# Mutations in a minibinder against an archaeal KaiC-like domain

The target was a KaiC-like domain-containing protein from Candidatus Woesearchaeota archaeon.

Target sequence: MEEHLRKKIEEVPKKGVILFICSPDRYNETRNFILKIWTETFSKRGIYLSLNRPYENLIQNFSQSKIDHSQLFFLDNVSRSESDVDNCYFLGSDLKKLHLSLCSSVKEKSPDFMLMDSLNDLFLEDENRAKKLLEEYIKKAKVNEINGLILLIKEPIIDEIIDVHKQDIDNVVEVY

Starting sequence of the 64-residue minibinder: MIKFEDLSSDEKSKLLRRMFRLLRSNDGSSDDWDDELFDLIIEILDNGDDDEAYQKFLEKIDDN

A model of the two together, with the target as the first chain:
């Protein structure tokens, strides 16, 4: 365990925009600690924006890892579905659907925090879309006073994100 | 005038679901969405104190 890692994440203020940068081998552990600390330790409700994994895979992983996801609403940007389910909107990588769903779920769910996980693949596929999404995500967190969490895997392409948005990011947490 | 921000949580949820239904003509893609309606909905969600966007939205759905 990683008691020092847990403590490092636990000490982060539960407000503002927070960027978590982790090595690939620490990604799952970092995500799980973020969720346990925000939802269980501090009893916060959240929106989980998944850019890289289907909702069903996340739920299966969380159940196996004993992470209580009952306080989360999911925005699944990977899956296509004809109908949403109670705790998830399925967006199918559609930018307008993502923008609309982010705007509406913030108002409908009134979350304490949001977690964007993770921009890495979108940046490689379409850098302009990734930048626009990040700008909108940060704007929504700031305007609505929501704790905006951003989880990124450390890669050279991510350094641009740090430089461009450093004035809007209140805390950076590095997990290597 | 009634602003979006004055709506109860339940009223907001119902209106949001109606906005989604009015915007979507099929489930496959947003390419065929009404861009004017989409822009109005986003403006209402971003700026719930702005009565102008909300009234334009109400007029648009009444005419259709």
């Amino acid at each position: 365990m990683e008691e020092h890692l847990r403590k490092k994440i636990e000490e982060v203020p539960k407000k503002g925009v927070i960027l978590f940068i982790c090595s690939p081998d620490r990604y799952n552990e970092t995500r799980n600690f973020i969720l346990k600390i925000w939802t269980e330790t501090f009893s916060k409700r959240g929106i989980y924006l998944s850019l890289n994994r289907p909702y069903e895979n996340l739920i299966q992983n969380f159940s196996q890892s004993k992470i209580d996801h009952s306080q989360l609403f999911f925005l699944d940007n990977v899956s296509r579905s004809e109908s949403d389910v109670d705790n998830c909107y399925f967006l199918g990588s559609d930018l307008k659907k993502l923008h609309l769903s982010l705007c509406s779920s913030v108002k409908e769910k009134s979350p304490d925090f949001m977690l964007m996980d993770s921009l890495n693949d979108l940046f490689l596929e379409d850098e302009n879309r990734a930048k626009k999404l990040l700008e909108e995500y940060i704007k929504k967190a700031k305007v609505n006073e929501i704790n905006g969490l951003i989880l990124l895997i450390k890669e050279p392409i991510i350094d641009e994100i740090i430089d461009v948005h450093k004035q809007d990011i209140d805390n950076v947490v590095e997990v290597y | 005038m009634i602003k979006f921000e004055d709506l109860s949580s339940d009223e907001k949820s119902k209106l949001l679901r109606r906005m989604f239904r009015l915007l979507r003509s099929n489930d496959g893609s947003s390419d065929d969405w009404d861009d004017e309606l989409f822009d109005l909905i986003i403006e209402i969600l971003d700026n719930g104190d702005d009565d102008e966007a909300y009234q334009k939205f109400l007029e648009k759905i009444d005419d259709n």

All structures and outcomes described here were computed by a model, and none was measured experimentally.

## 1. L16Y, F20N and G28R

The candidate carrying L16Y, F20N and G28R ranked worse than the starting design, which remained the parent sequence. The mutations made two hydrophobic positions in the binder's first helix more polar and replaced a loop glycine with arginine. Neither design could be placed reliably on the target, so contacts offered no explanation.

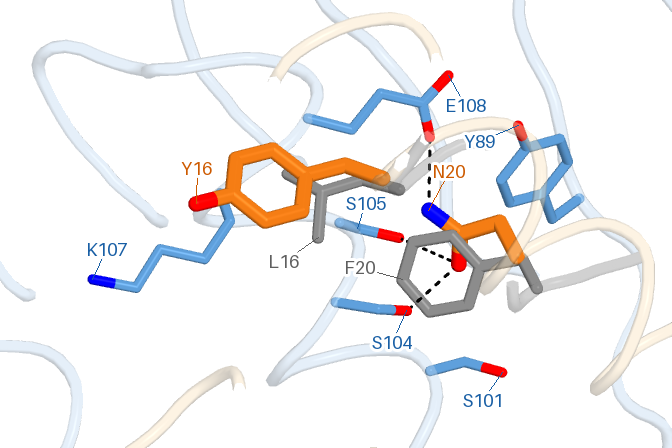
F20N and L16Y near target Tyr89, Ser104 and Glu108, with the parent laid onto the candidate's pose; old side chains are gray, new ones orange and target residues blue. Only one of the repeated predictions is pictured each time, with dashes for its possible hydrogen bonds; some don't hold up in repeat predictions, and the text doesn't count them.

## 2. S25R and S30G

Together, S25R and S30G were predicted to be damaging. Of these two binder loop serines, one became positively charged and the other lost its side chain. The binding geometry remained uncertain, and neither mutation was kept.

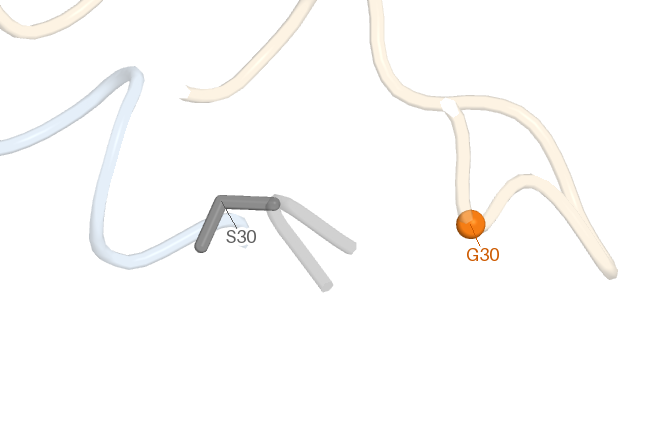
S30G, with the parent laid onto the candidate's pose and no target residue close enough to be drawn.

## 3. D27N and D46L

Predicted affinity fell with D27N and D46L. Each removed a negative charge from the binder, in the loop and second helix respectively. With no dependable model of either complex, the decline could not be traced to a particular interaction.

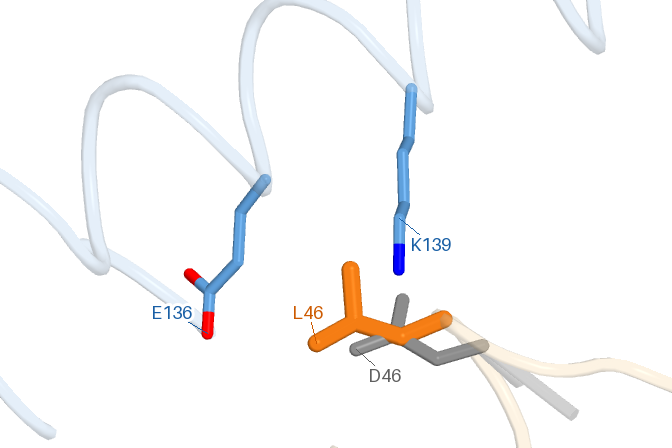
D46L near target Glu136 and Lys139, with the parent laid onto the candidate's pose.

## 4. L16N and F20L

L16N with F20L was predicted to be tolerated, ranking about level with the parent sequence, which was retained. The first helix exchanged a leucine for a polar amide and an aromatic ring for leucine, but the binder still had no well-defined position on the target.

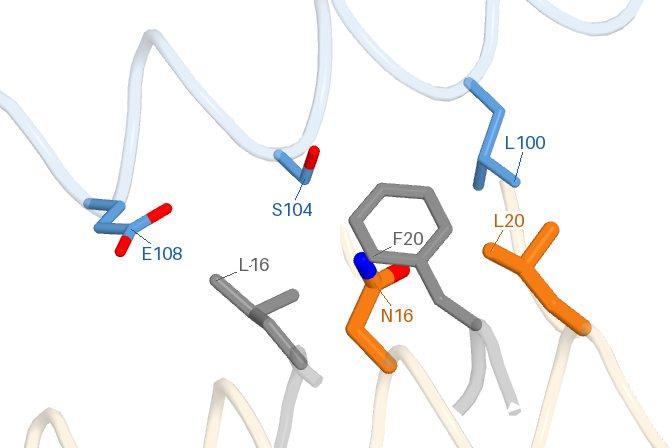
F20L and L16N with target Leu100, Ser104 and Glu108.

## 5. S30A and I42R

The pair S30A and I42R was predicted to be harmful. It removed a hydroxyl from the binder's loop and put a long, charged side chain at a hydrophobic position in the second helix. No trustworthy contacts were available to separate their effects.

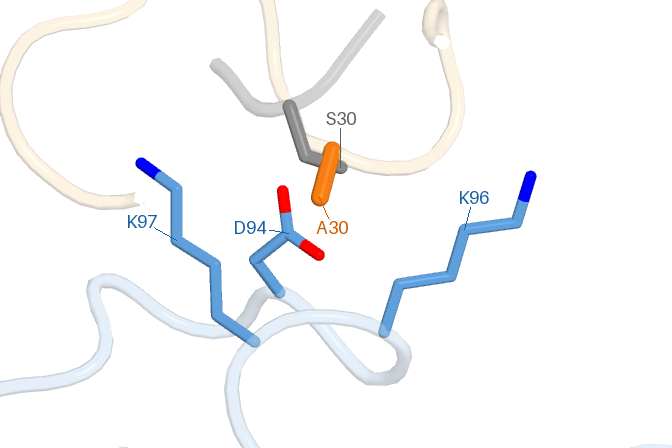
S30A with target Asp94, Lys96 and Lys97.

## 6. D27Q, S29A and I42R

Combining D27Q, S29A and I42R gave a candidate that ranked worse. The binder's loop lost a charge and a hydroxyl, and its placement stayed unresolved. A second decline with Arg42 suggested that this binder position preferred a hydrophobic residue, although other mutations accompanied it both times.

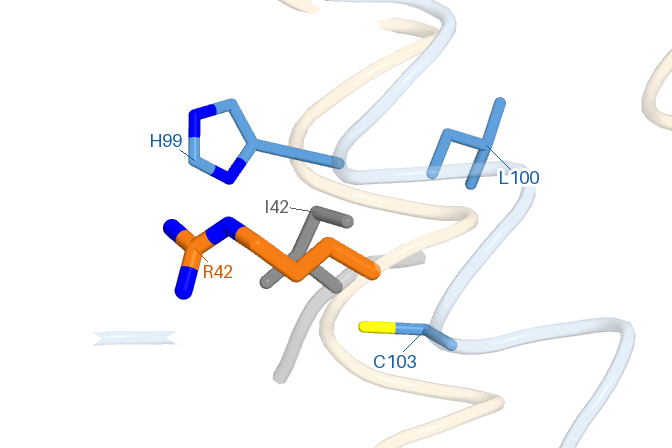
I42R with target His99, Leu100 and Cys103.

## 7. S29A and I41L

S29A and I41L lowered predicted affinity. Both were conservative, removing a loop hydroxyl and shifting a side-chain branch in the second helix. The modelled complexes were too uncertain to reveal a cause.

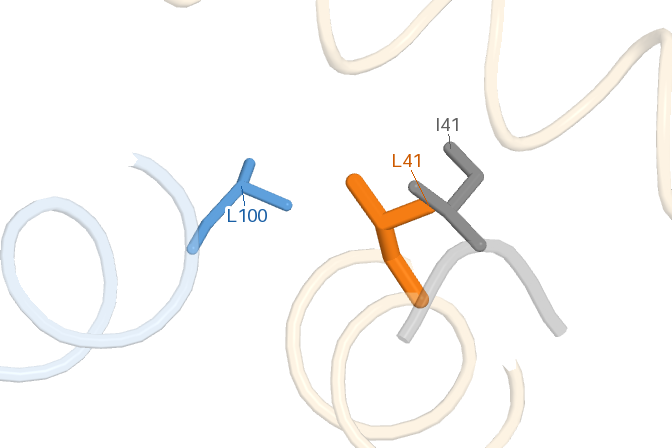
I41L with target Leu100.

## 8. D27V, S30G and W33I

The loop mutations D27V, S30G and W33I were predicted to be damaging. They stripped the binder of a carboxylate, a hydroxyl and a large aromatic ring. No credible binding mode emerged to show which loss mattered.

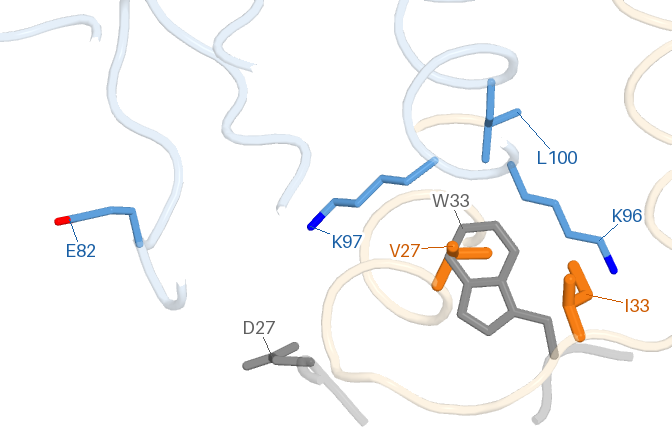
W33I and D27V with target Glu82, Lys96, Lys97 and Leu100.

## 9. G28Q, S30K and L45V

With G28Q, S30K and L45V, the candidate ranked below the parent sequence. Two small loop residues became long and polar, while Leu45 in the binder's second helix became valine, which is shorter and generally less suited to helices. The interface again remained undefined.

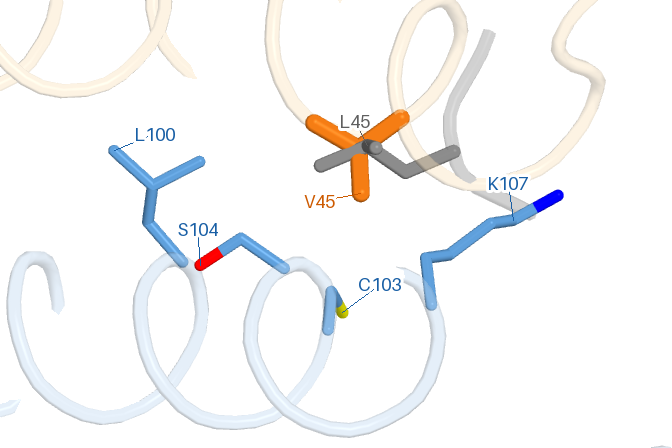
L45V with target Leu100, Cys103, Ser104 and Lys107.

## 10. L16Y, S30G and L45T

L16Y, S30G and L45T were jointly predicted to be harmful. A leucine in each binder helix gave way to a hydroxyl-bearing residue, and the loop gained a flexible glycine. Contacts could not be assigned, and the starting design remained the parent sequence.

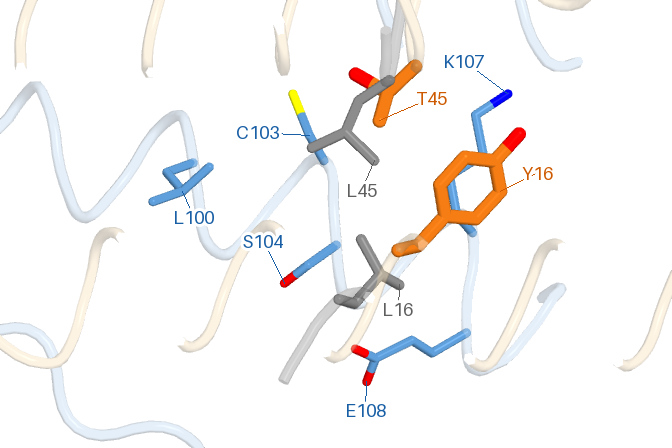
L45T and L16Y with target Cys103, Ser104, Lys107 and Glu108.

## 11. L23K, R24L and I42N

Predicted affinity dropped when L23K, R24L and I42N were introduced. The first two swapped the order of a hydrophobic and a basic residue in the first helix, and the third made the second helix more polar. Neither complex was modelled firmly enough to explain the result.

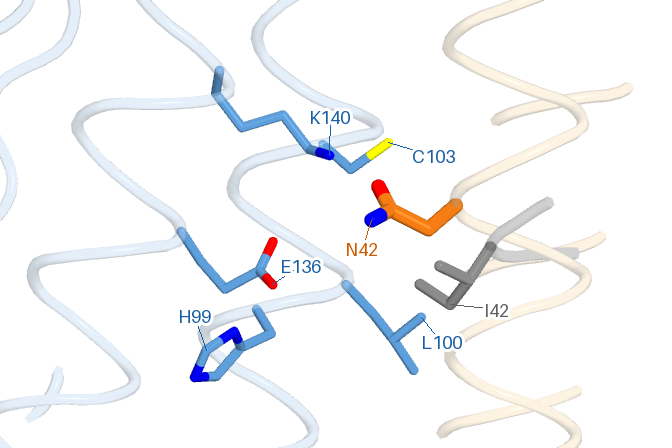
I42N with target His99, Leu100, Cys103, Glu136 and Lys140.

## 12. M19I, F20N and D27T

The candidate carrying M19I, F20N and D27T ranked far better and became the parent sequence. For the first time, the binder adopted a well-defined position. In its first helix, Ile19 rested against Leu100 and Ser104 of a target helix, while Asn20 only grazed Tyr89 on a target strand. Thr27, in the binder's loop, made marginal contact with target Lys97.

Ile19 had the most substantial contacts of the three, and its compact, branched side chain may have fitted target Leu100 better than flexible methionine. Removing the binder's bulky Phe20 or charged Asp27 could also have helped. F20N had appeared without benefit in candidate 1, but no candidate isolated any of these mutations, so the gain belonged to the set.

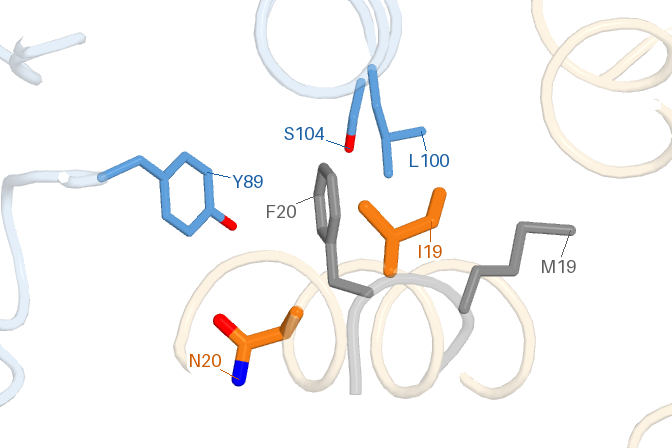
F20N and M19I near target Tyr89, Leu100 and Ser104, with the previous parent laid onto the candidate's pose.

## 13. S13K and G28R

S13K and G28R were predicted to destabilize the complex relative to the new parent sequence. Position 13, in the binder's first helix, made no persistent target contact as either residue. In the loop, Gly28 had formed a backbone hydrogen bond to target Lys97, whereas Arg28 found no steady partner.

A salt bridge appeared between binder Arg24 and target Asp84 but evidently did not compensate. Glycine permits backbone conformations that other residues disfavor, and the loop may have needed one to reach the target.

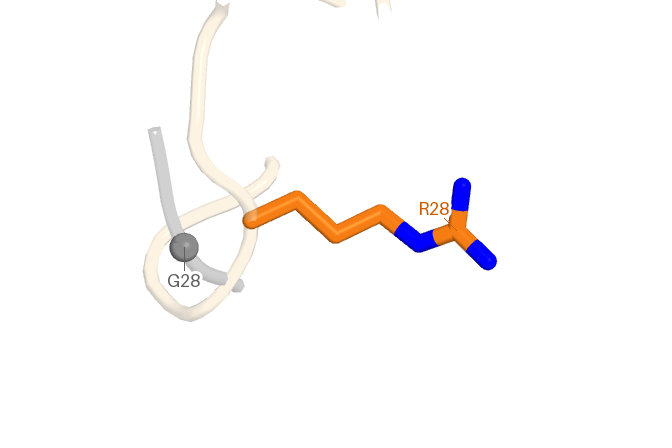
G28R, with no target residue close enough to be drawn.

## 14. R17K and G28R

Pairing R17K with G28R produced a candidate that ranked worse. The first mutation preserved a positive charge at a first-helix position that had no lasting contact with the target. Binder Arg28 now lay against target Glu82, but the backbone hydrogen bond to target Lys97 was again lost. Contact with an acidic residue appeared to be a poor substitute for that bond.

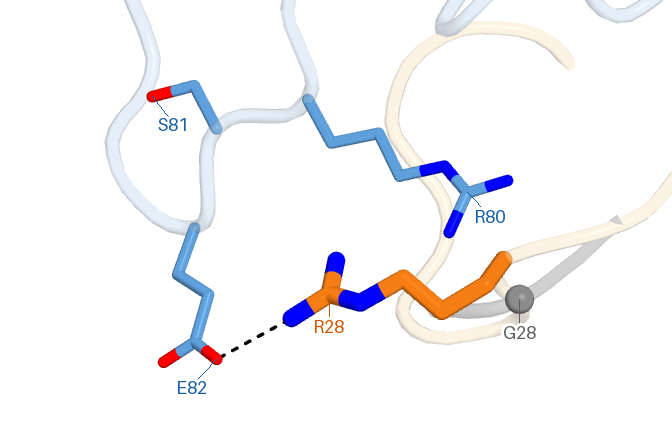
G28R with target Arg80, Ser81 and Glu82.

## 15. G28R, F38Y and L45T

G28R, F38Y and L45T were predicted to be severely damaging. In the parent sequence, Gly28 bonded to target Lys97, while the second helix set Phe38 against target Lys96 and Leu45 against target Cys103 and Ser104. The candidate could no longer be positioned reliably. Because this decline exceeded those of candidates 13 and 14, which also carried G28R, at least one of the helix mutations probably contributed.

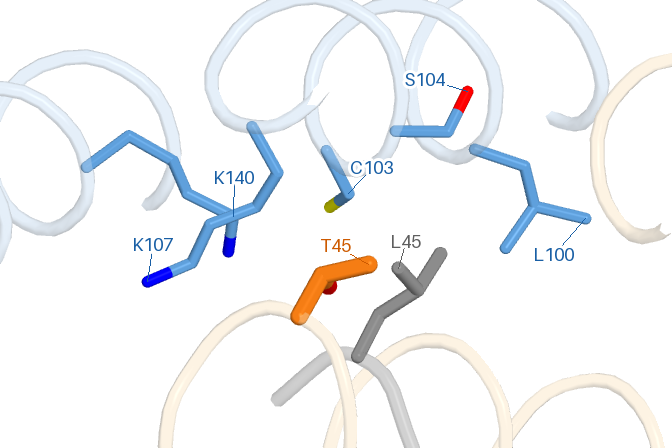
L45T with target Leu100, Cys103, Ser104, Lys107 and Lys140.

## 16. S13K and L45T

Predicted affinity fell sharply with S13K and L45T, and the defined binding mode disappeared. Binder Ser13 had made no steady target contact, so the likelier cause was the loss of Leu45, shared with candidate 15. Threonine is shorter, more polar and less favorable in a helix, and it may have failed to cover target Cys103 and Ser104 as leucine did.

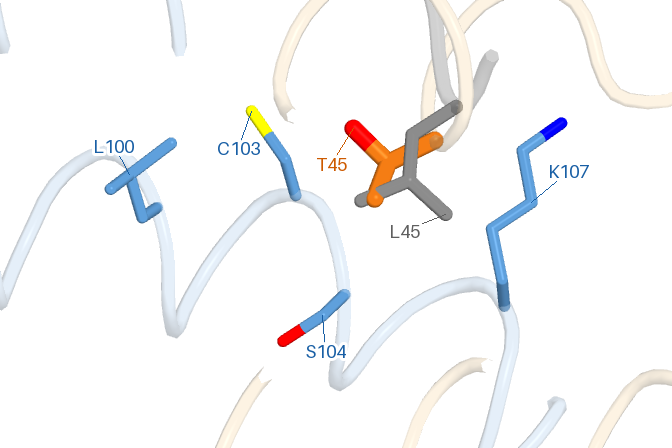
L45T with target Leu100, Cys103, Ser104 and Lys107.

## 17. R24V and F38Y

R24V and F38Y were predicted to be advantageous, and both were carried into the parent sequence. In the binder's second helix, Tyr38 preserved the phenylalanine's contact with target Lys96 and added a hydrogen bond to target His99, as its hydroxyl allowed.

In the first helix, Arg24 had touched target Asp84 and Tyr89 and hydrogen-bonded to the target backbone at Val85, Asp86 and Cys88. Val24 kept only the Tyr89 contact. The arginine's bonds may have been worth little after the cost of ordering and desolvating its side chain, or Tyr38 may have outweighed their loss. The two effects were not separated, but the result made F38Y a less likely cause of the decline in candidate 15.

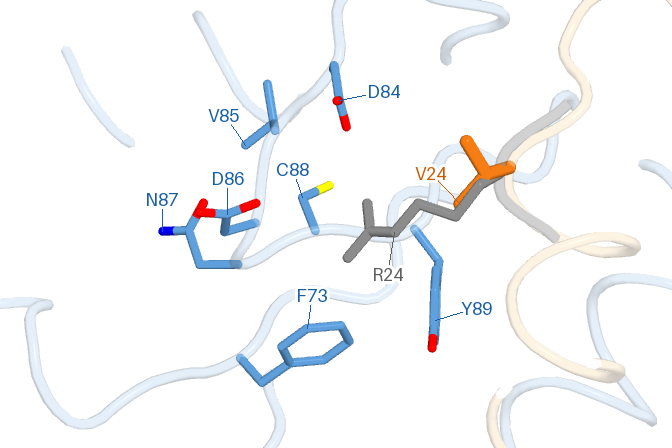
R24V with target Asp84, Val85, Asp86, Cys88 and Tyr89.

## 18. L16Y and G28R

The combination of L16Y and G28R ranked far worse than the updated parent sequence. Leu16, in the binder's first helix, had leaned on target Glu108. Tyr16 kept that contact, reached target Lys107 and formed a backbone hydrogen bond to target Ser104. Binder Arg28 lost the glycine's hydrogen bond and only brushed target Arg80 and Lys97.

Elsewhere, binder Ser13 and Arg17 gained contacts with target Glu108, and binder Asn20 settled against target Tyr89. However, target Lys107 lost its contact with binder Phe4 and its salt bridge with binder Glu5, and binder Ile19 left target Leu100. The larger tyrosine may have shifted the first helix, trading useful contacts for weaker ones and compounding the loss in the loop.

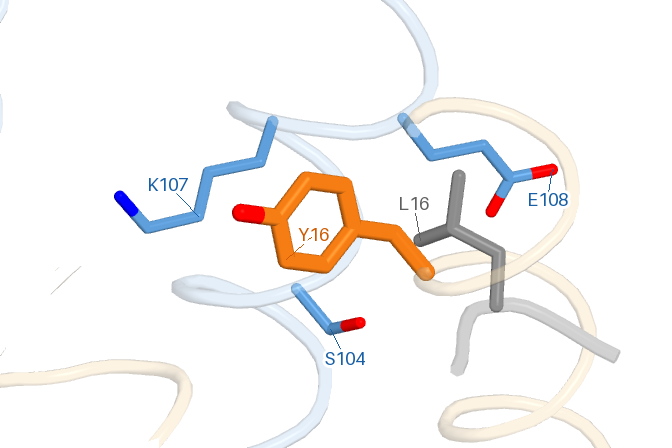
L16Y with target Ser104, Lys107 and Glu108.

## 19. G28R and W33I

G28R with W33I was predicted to destabilize the complex greatly. In the parent's loop, Trp33 had spanned target Lys96, Lys97 and Leu100, and Gly28 had bonded to that same Lys97. The candidate had no dependable placement. Isoleucine probably could not replace the broad indole surface against the leucine and the lysines' hydrocarbon segments, although its effect was not separated from that of G28R.

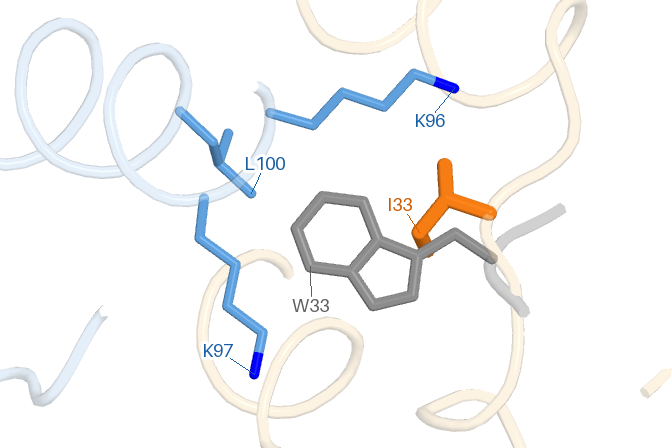
W33I near target Lys96, Lys97 and Leu100, with the candidate laid onto the parent's pose.

## Final design and target preferences

Candidate 17 was the best design overall. It carried M19I, F20N, R24V, D27T and F38Y, ranked far better than the starting design and had a confidently predicted interface.

Final sequence: MIKFEDLSSDEKSKLLRRINRLLVSNTGSSDDWDDELYDLIIEILDNGDDDEAYQKFLEKIDDN

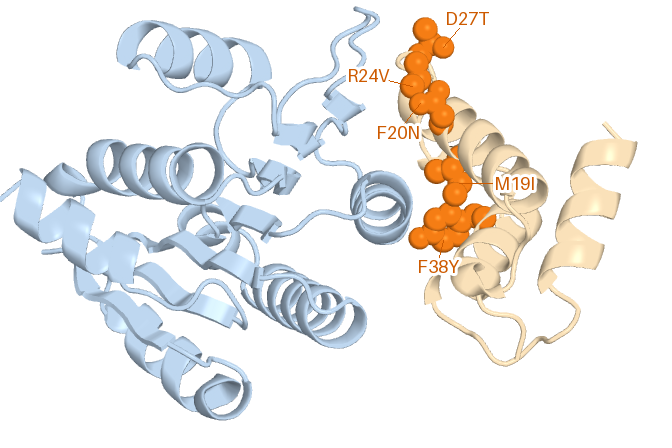
The final complex, with the target pale blue, the binder pale orange and side chains that differ from the start shown as orange spheres.

The predictions favored hydrophobic coverage of the target helix around Leu100, supplied by binder Ile19, Leu22, Leu23, Trp33 and Ile42. Binder Leu45 extended this surface over target Cys103 and Ser104, and binder Leu16 met target Glu108. The preferred design combined these aliphatic side chains with a broad aromatic ring at position 33 and a hydrogen-bonding aromatic at 38. Facing target Tyr89, it had a small hydrogen-bonding residue, Asn20, alongside nonpolar Leu23 and Val24.

Polar contacts surrounded this core. In the binder's loop, Gly28 and Ser30 hydrogen-bonded to target Lys97 and Asp94, respectively. Binder Glu5, Asp35 and Asp46 formed salt bridges with target Lys107, Lys96 and Lys140, in that order, although Asp46 also lay near the like charge of target Glu136. Binder Phe4 added a nonpolar contact with target Lys107.

The predictions disfavored candidates with arginine at binder position 28, threonine or valine at 45, isoleucine at 33, tyrosine at 16, or arginine or asparagine at 42. These preferences were inferred from combined mutations, some in designs with no defined interface. Overall, the models favored preserving the hydrophobic core and the loop's backbone hydrogen bond over adding contacts at the edge of the site.